Mutating a minibinder against pyrrolidone-carboxylate peptidase

The binder covers a patch of Halobacteriovorax marinus pyrrolidone-carboxylate peptidase made of one face of a helix, the strand beside it and some neighbouring residues. Nonpolar side chains and threonines fill the middle of this patch, and charged groups line its rim. The binder, an 88-residue miniprotein, meets it mainly with its first two helices. All structures and binding effects described here are computed, and none is an experimental measurement.

Target sequence: MKILVTGFEPFGDISSNCTQMIIDKFKSESLVDTLILPVVTTKCFTVLETFLAGKEYDFIILLGQASKRDRISIERVALNVLDFPIADNDGNLIAHKKIIENASDGIFTGLPLEELQRTCKEKSIQVEVSNCAGTYICNEIFFRTLFKFRNSRTKVGFIHLPLVLEQNISSNRVNITINDLYQNLKIVLGSLVK

Starting binder sequence: RMEELEAFLRRAGEVIAEHPEDANFFKRANLRILRRQLEDFSPEEKKEFIERNKELMAEKFGLDEEQLRKFFGGMSDEEFVEFLNEFV

Predicted complex (target, then binder):
Amino acid sequence: MKILVTGFEPFGDISSNCTQMIIDKFKSESLVDTLILPVVTTKCFTVLETFLAGKEYDFIILLGQASKRDRISIERVALNVLDFPIADNDGNLIAHKKIIENASDGIFTGLPLEELQRTCKEKSIQVEVSNCAGTYICNEIFFRTLFKFRNSRTKVGFIHLPLVLEQNISSNRVNITINDLYQNLKIVLGSLVK
Amino acid sequence: RMEELEAFLRRAGEVIAEHPEDANFFKRANLRILRRQLEDFSPEEKKEFIERNKELMAEKFGLDEEQLRKFFGGMSDEEFVEFLNEFV
């Protein structure tokens, strides 16, 4: 069992990214490879594909920071839409465009949602299942990666993470330390091993 | 793990060549990845990696042997940003 866990560089008005902090924690795990992706349309996926050269994974777990969520959000579906609320880190601002012209409008996660929800309930981990990963870089990488592996045994999922206390951002949604978030994610990802 | 990192580097070189208008972007992005992947390499492993890959890095990334030794010699995050700005 081999897992790739990705995070993103900082973007927007926040100078840190909790997914980078999580990725640093996962570097100590022998069965987990880690990668930090740029927040740039199209090229984020090219960077991922370059990293994948000569490697195979049972799971690719894409992580993203969501400043407006207060818990781990497991994304059910990626939408075939580019509709950016802000420019990406290279200045691209795209509205109302398909990610892949001849693909379906949405692709469901490869993650076993029912099993993950059951595990989280048993371990008293607050999670939600989200039905929209947005229409920005997080959703784009989710959609492009799902599409790439649509005929493969590799399972792809996207998980949005809340901000953590160590980022020092004033918000009533910030209620978890990086260590506690990491331990919760280890339990979630550990349930995939089998 | 040396072989997996070399496969990554060869593919990165191909991508840089395939996307000349975005070459600096991919050079910088893939050097960031390489730096993170090398953090756990011993000095001996880093020397071996340099010897095995210096021609590819010179040709595709534009880094000569002195720049590669600086890259592998350990840099703070600030020094690395300066390195990328100066040489990439």

At the start, the binder's first helix lays Phe8 and Arg11 against the target's helix near Thr50. Its second helix runs from Phe25, beside target Pro38, to Glu39, beside target Lys27. Each trial alters the parent, meaning the best design so far, and is compared with it. Mutations always refer to the binder.

Trial 1. What does A12N, in the first helix, do to binding?

Result: It is predicted to weaken binding greatly. Binder Ala12 only grazes target Thr50, yet with asparagine there the binder has no reliable placement on the target. Asparagine is larger, more polar and less suited to helices, so it may crowd this spot or unsettle the helix.

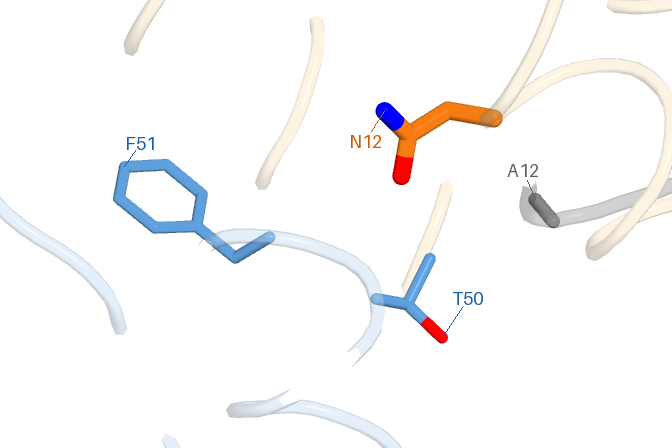
A12N is shown near target Thr50 and Phe51, with the old side chain gray, the new one orange and target residues blue. In every panel, a dashed line is a polar contact in that particular model; the discussion ignores those that don't recur across predictions.

Trial 2. How does F25I, early in the second helix, compare with the parent?

Result: A large loss of binding is predicted. Binder Phe25 rests against target Pro38, Val40 and Lys43, whereas the isoleucine variant yields no dependable bound structure. Both side chains are hydrophobic, so the site probably also needs the reach and flat face of a ring.

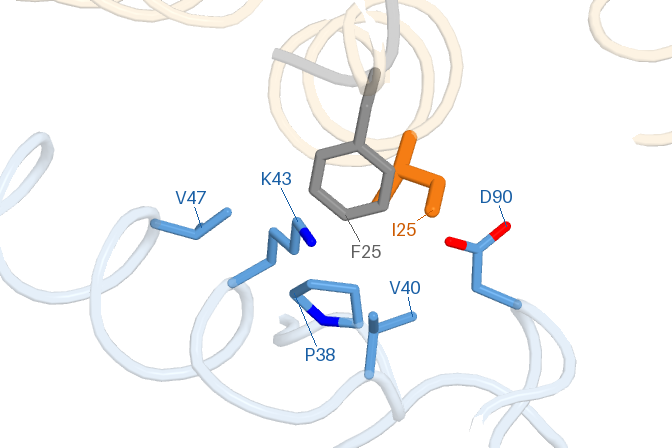
F25I is shown with target Pro38, Val40 and Lys43.

Trial 3. What follows from E39V, at the far end of the second helix?

Result: Predicted binding is essentially unchanged. Binder Glu39 forms a salt bridge with target Lys27, which valine merely brushes. Ion pairs at a rim compete with water, which may be why this one is dispensable. The parent stays.

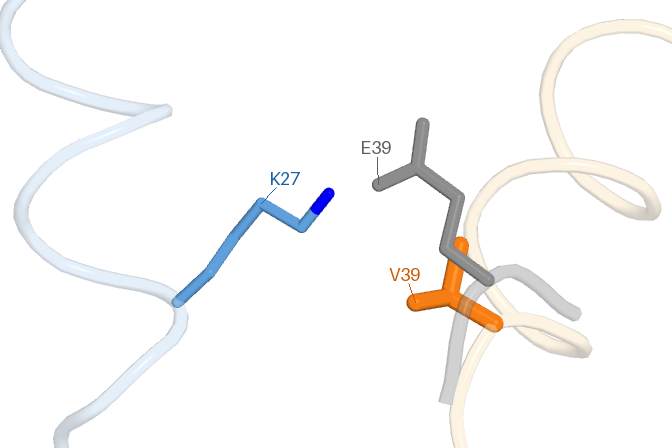
E39V is shown beside target Lys27.

Trial 4. What happens when D22F, in the loop before the second helix, joins I33F within that helix?

Result: The pair is predicted to weaken binding severely. In the parent, Asp22 makes a salt bridge with target Lys43, and Ile33 fits against target Leu35 and Phe51. The variant cannot be placed with confidence. Lost charge pairing, crowding at position 33, or both could be responsible.

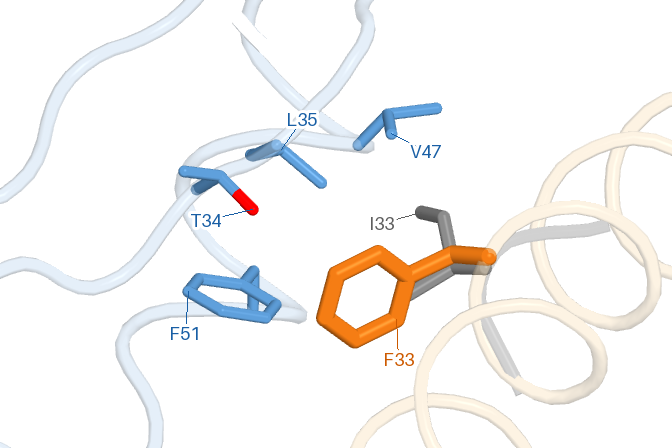
I33F is shown on the earlier design's pose, with target Leu35, Val47 and Phe51.

Trial 5. What is the effect of I33W alone?

Result: This mutation is predicted to weaken binding sharply, and the binder's position becomes uncertain. The space that Ile33 occupies against target Leu35 and Phe51 seems to suit a compact aliphatic group. Tryptophan is probably too bulky, as phenylalanine may have been.

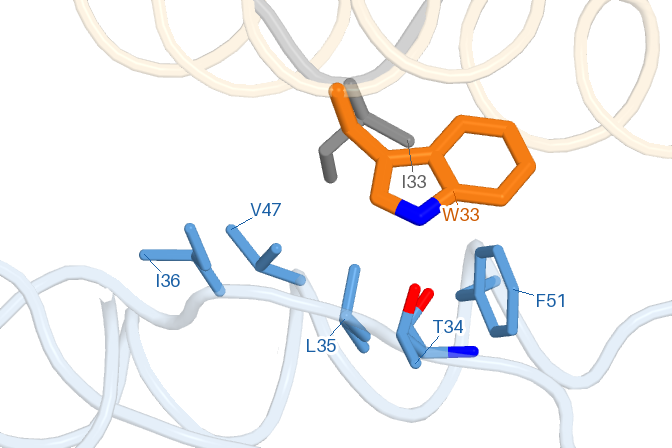
I33W is shown on the earlier design's pose, with target Leu35, Val47 and Phe51.

Trial 6. How does the design respond to Q37M, one turn further along the second helix?

Result: Q37M is predicted to strengthen binding. Binder Gln37 hydrogen-bonds to the backbone of target Thr34 and leans on Phe51. Methionine gives up the hydrogen bond but keeps the Phe51 contact, and binder Val15 now settles against target Thr46. A flexible nonpolar chain plausibly suits the aromatic ring better than an amide does. This design becomes the parent.

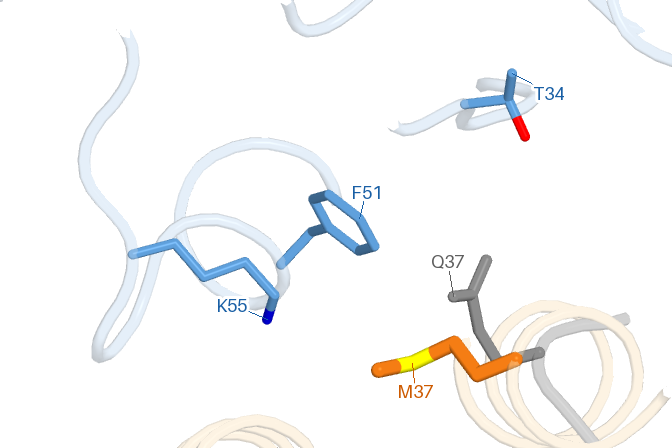
Q37M is shown with target Thr34, Phe51 and Lys55.

Trial 7. What comes of combining A12V in the first helix with R36I in the second?

Result: Predicted binding falls steeply. Val12 makes fuller contact with target Thr50 than alanine does, but Ile36 only skims target Lys27. Gone are the arginine's salt bridge to target Asp24, its hydrogen bonds to Thr34 and the Lys27 backbone, and its packing on target Ile36. Binder Glu4 also loses its salt bridge to target Lys2. Removing the arginine's network is a likely cause, though valine may share the blame.

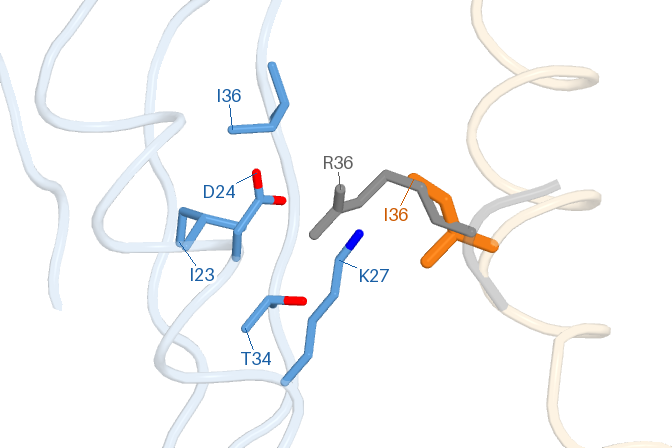
R36I is shown with target Asp24, Lys27, Thr34 and Ile36.

Trial 8. Where does A29Q, in the middle of the second helix, leave the design?

Result: It is predicted to weaken binding. Binder Ala29 scarcely reaches target Val47, while glutamine presses on both Val47 and Pro38. Binder Arg36 also shifts its packing from target Ile36 to Lys27. The added contact may come at the price of putting an amide against nonpolar groups and nudging the helix.

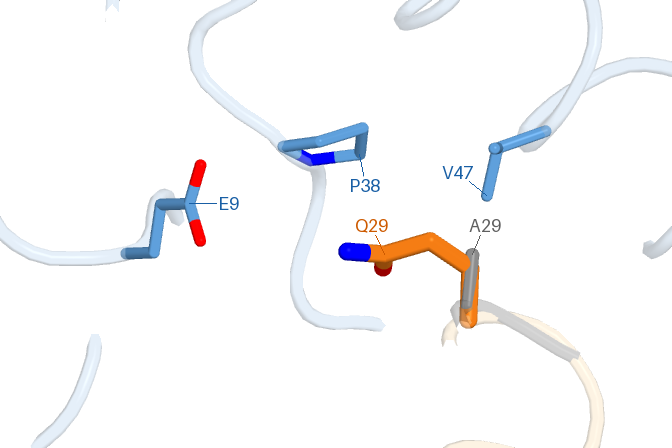
A29Q is shown with target Pro38 and Val47.

Trial 9. What do A7L in the first helix and F25Y in the second do together?

Result: They are predicted to weaken binding greatly. Leu7 lies against target Gly54, which alanine hardly touches. Tyr25 keeps target Lys43 but lets go of Pro38 and Val40. In addition, binder Phe26 loses target Val47, and binder Arg36 loses its hydrogen bond to the target Lys27 backbone. This trial cannot divide the cost between the mutations.

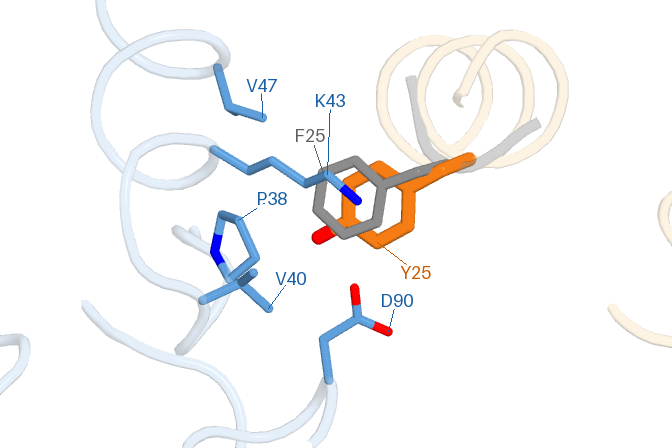
F25Y is shown with target Pro38, Val40, Lys43 and Val47.

Trial 10. How does the binder fare with E4H in the first helix and F26T in the second?

Result: Much weaker binding is predicted. In the parent, Glu4 pairs with target Lys2, although it also sits near the like charge of target Asp33. Binder Phe26 spreads over target Lys43, Thr46 and Val47. No trustworthy complex emerges for the variant. Threonine is probably too small to replace the ring, but the loss of the glutamate could matter too.

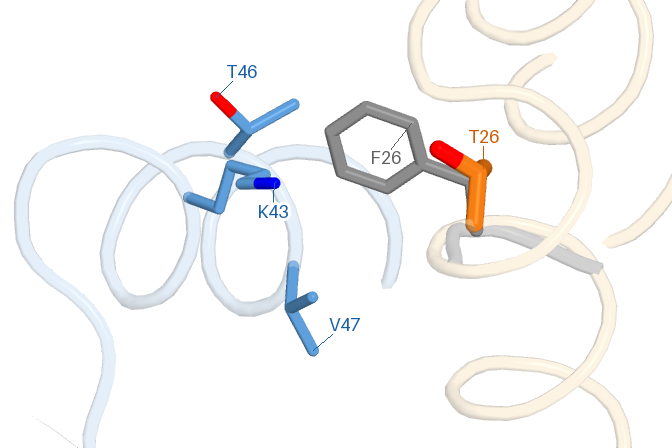
F26T is shown on the earlier design's pose, with target Lys43, Thr46 and Val47.

Trial 11. What is the outcome of A12Q together with F26E?

Result: This combination is predicted to weaken binding drastically, leaving the binding mode unresolved. Glutamine brings a longer polar chain to the spot beside target Thr50. Glutamate replaces the ring over target Thr46 and Val47 with a charge that would be costly to bury, even with Lys43 nearby. Either mutation might suffice.

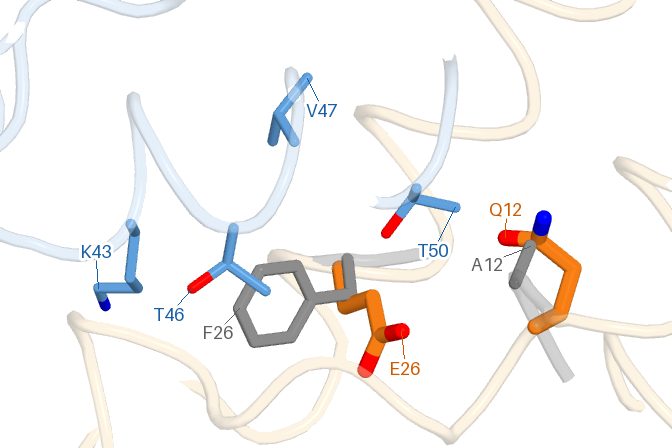
F26E and A12Q are shown on the earlier design's pose, with target Lys43, Thr46, Val47 and Thr50.

Trial 12. What does F25Y do without A7L?

Result: Alone, it is predicted to weaken binding, though less than the pair does. Tyr25 again holds only target Lys43, giving up Pro38 and Val40, and binder Phe26 again loses target Val47. The hydroxyl seems to fit this nonpolar corner poorly and may displace the ring. The deeper loss in trial 9 suggests that Leu7 adds a penalty there.

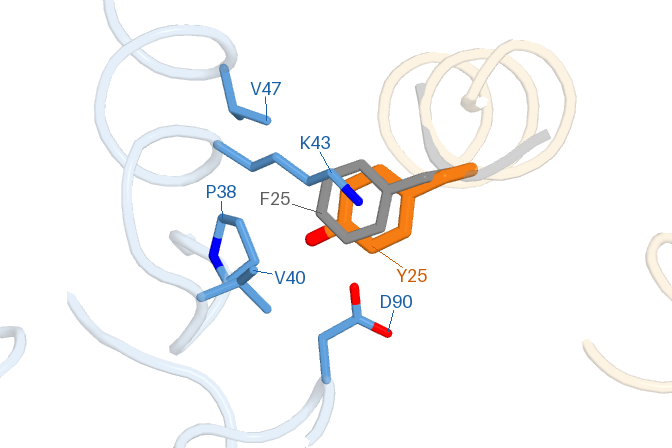
F25Y is shown with target Pro38, Val40, Lys43 and Val47.

Trial 13. What happens when the loop mutation D22E accompanies F26H?

Result: The prediction is a large drop in binding. Glu22 preserves the packing and salt bridge with target Lys43. His26, however, retains only target Thr46, losing Lys43 and Val47, and binder Arg36 no longer bonds to the target Lys27 backbone. The smaller, more polar ring is the likelier culprit, although it is not tested alone.

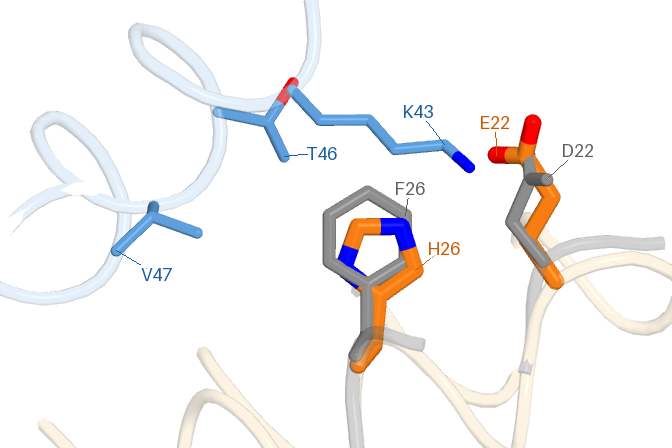
F26H and D22E are shown with target Lys43, Thr46 and Val47.

Trial 14. How do F25W and N30F, both in the second helix, affect the design?

Result: Together they are predicted to strengthen binding. Trp25 keeps the contacts with target Pro38, Val40 and Lys43 and extends to Val47. Phe30 lies on target Val47 and Thr50, where asparagine only grazes Thr50. Binder Phe26 gives up Val47, which the new rings now cover. Broader nonpolar coverage probably explains the gain, but neither mutation can be credited separately. Both join Met37 in the new parent.

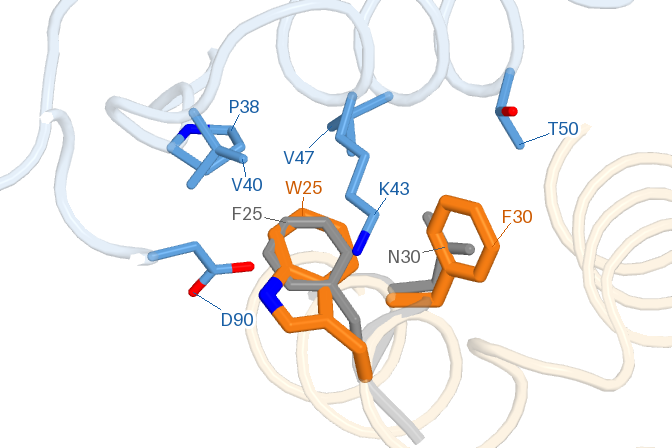
F25W and N30F are shown with target Pro38, Val40, Lys43, Val47 and Thr50.

Trial 15. What does F26M do in this parent?

Result: The mutation is predicted to weaken binding. Binder Phe26 sits firmly on target Lys43 and Thr46, while methionine makes only glancing contact with them. Binder Val15 loses target Thr46 as well. A flexible chain apparently covers this surface less well than a broad ring.

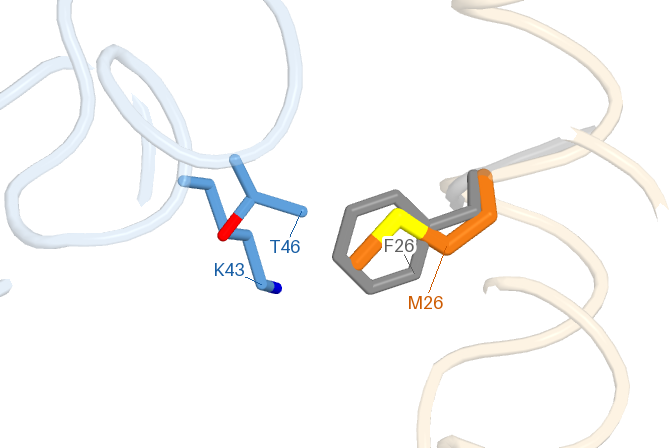
F26M is shown with target Lys43 and Thr46.

Trial 16. What results from A29Q combined with M57L, in the third helix?

Result: Binding is predicted to stay about the same, so neither mutation is kept. Gln29 rests on target Val47, this time without Pro38, and neither residue at binder position 57 touches the target steadily. The penalty from trial 8 does not reappear. The new neighbouring rings or Leu57 could account for that, and the contacts do not settle which.

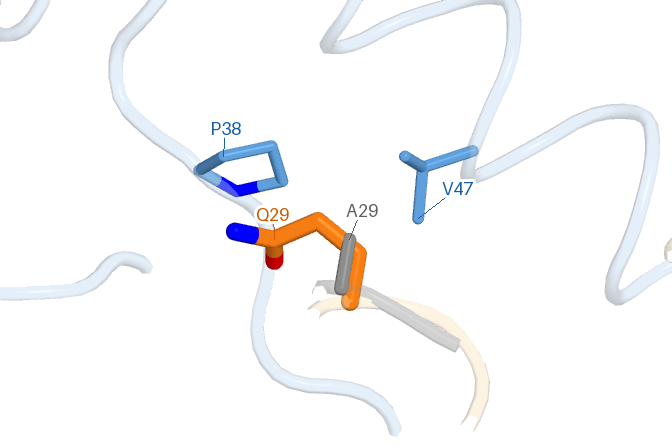
A29Q is shown with target Pro38 and Val47.

Trial 17. How does F26Y compare with the parent?

Result: No appreciable change in binding is predicted. Tyrosine covers target Lys43 and Thr46 just as phenylalanine does. There seems to be room for a hydroxyl here, unlike at binder position 25, but it brings no benefit and Phe26 stays.

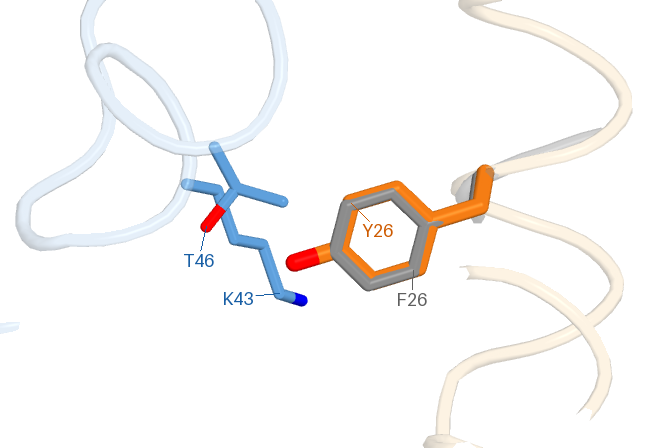
F26Y is shown with target Lys43 and Thr46.

Trial 18. What is the effect of R1G, at the binder's N-terminus?

Result: Predicted binding holds level. Neither arginine nor glycine makes lasting contact with the target, which fits the lack of effect. The parent is retained.

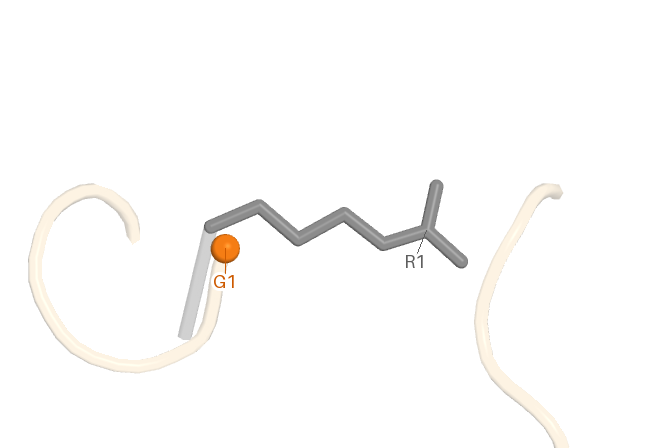
R1G is shown, with no target residue close enough to be drawn.

The best design overall comes from trial 14. It carries F25W, N30F and Q37M, and is predicted to bind much more strongly than the starting design, with a confidently modelled interface.

Final binder sequence: RMEELEAFLRRAGEVIAEHPEDANWFKRAFLRILRRMLEDFSPEEKKEFIERNKELMAEKFGLDEEQLRKFFGGMSDEEFVEFLNEFV

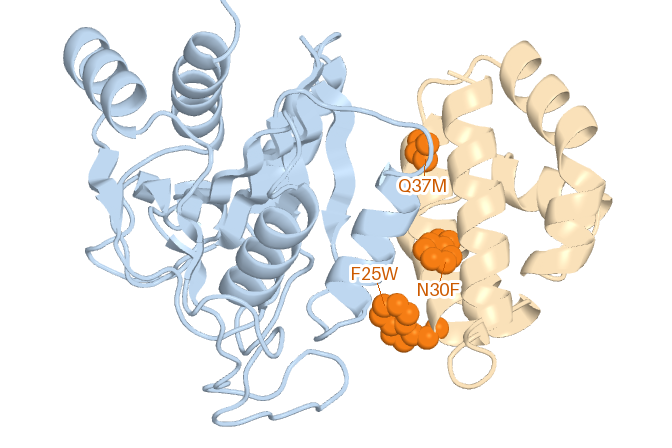
The final complex shows the target in pale blue and the binder in pale orange, with side chains that differ from the start as orange spheres.

For this target, the predictions favor broad nonpolar coverage from Pro38 and Val40 across Val47 and Thr50 to Phe51. On the binder, that means tryptophan at 25 together with phenylalanine at 30, phenylalanine or tyrosine at 26, compact isoleucine at 33 and methionine at 37. Binder Phe8, Arg11 and Val15 complete the cover, though they are never varied.

At the rim, the predictions favor keeping binder Arg36 opposite target Asp24, and acidic residues at binder positions 4 and 22 opposite target Lys2 and Lys43. This advice is less certain, because each is changed only alongside another mutation. Binder Glu39 and Arg1 appear replaceable.

The predictions argue against isoleucine or tyrosine at binder position 25, a side chain at 26 that lacks a large ring, and bulky aromatics at 33. Alanine remains the safest choice at positions 7, 12 and 29, where larger side chains bring no predicted gain even when they touch more of the target.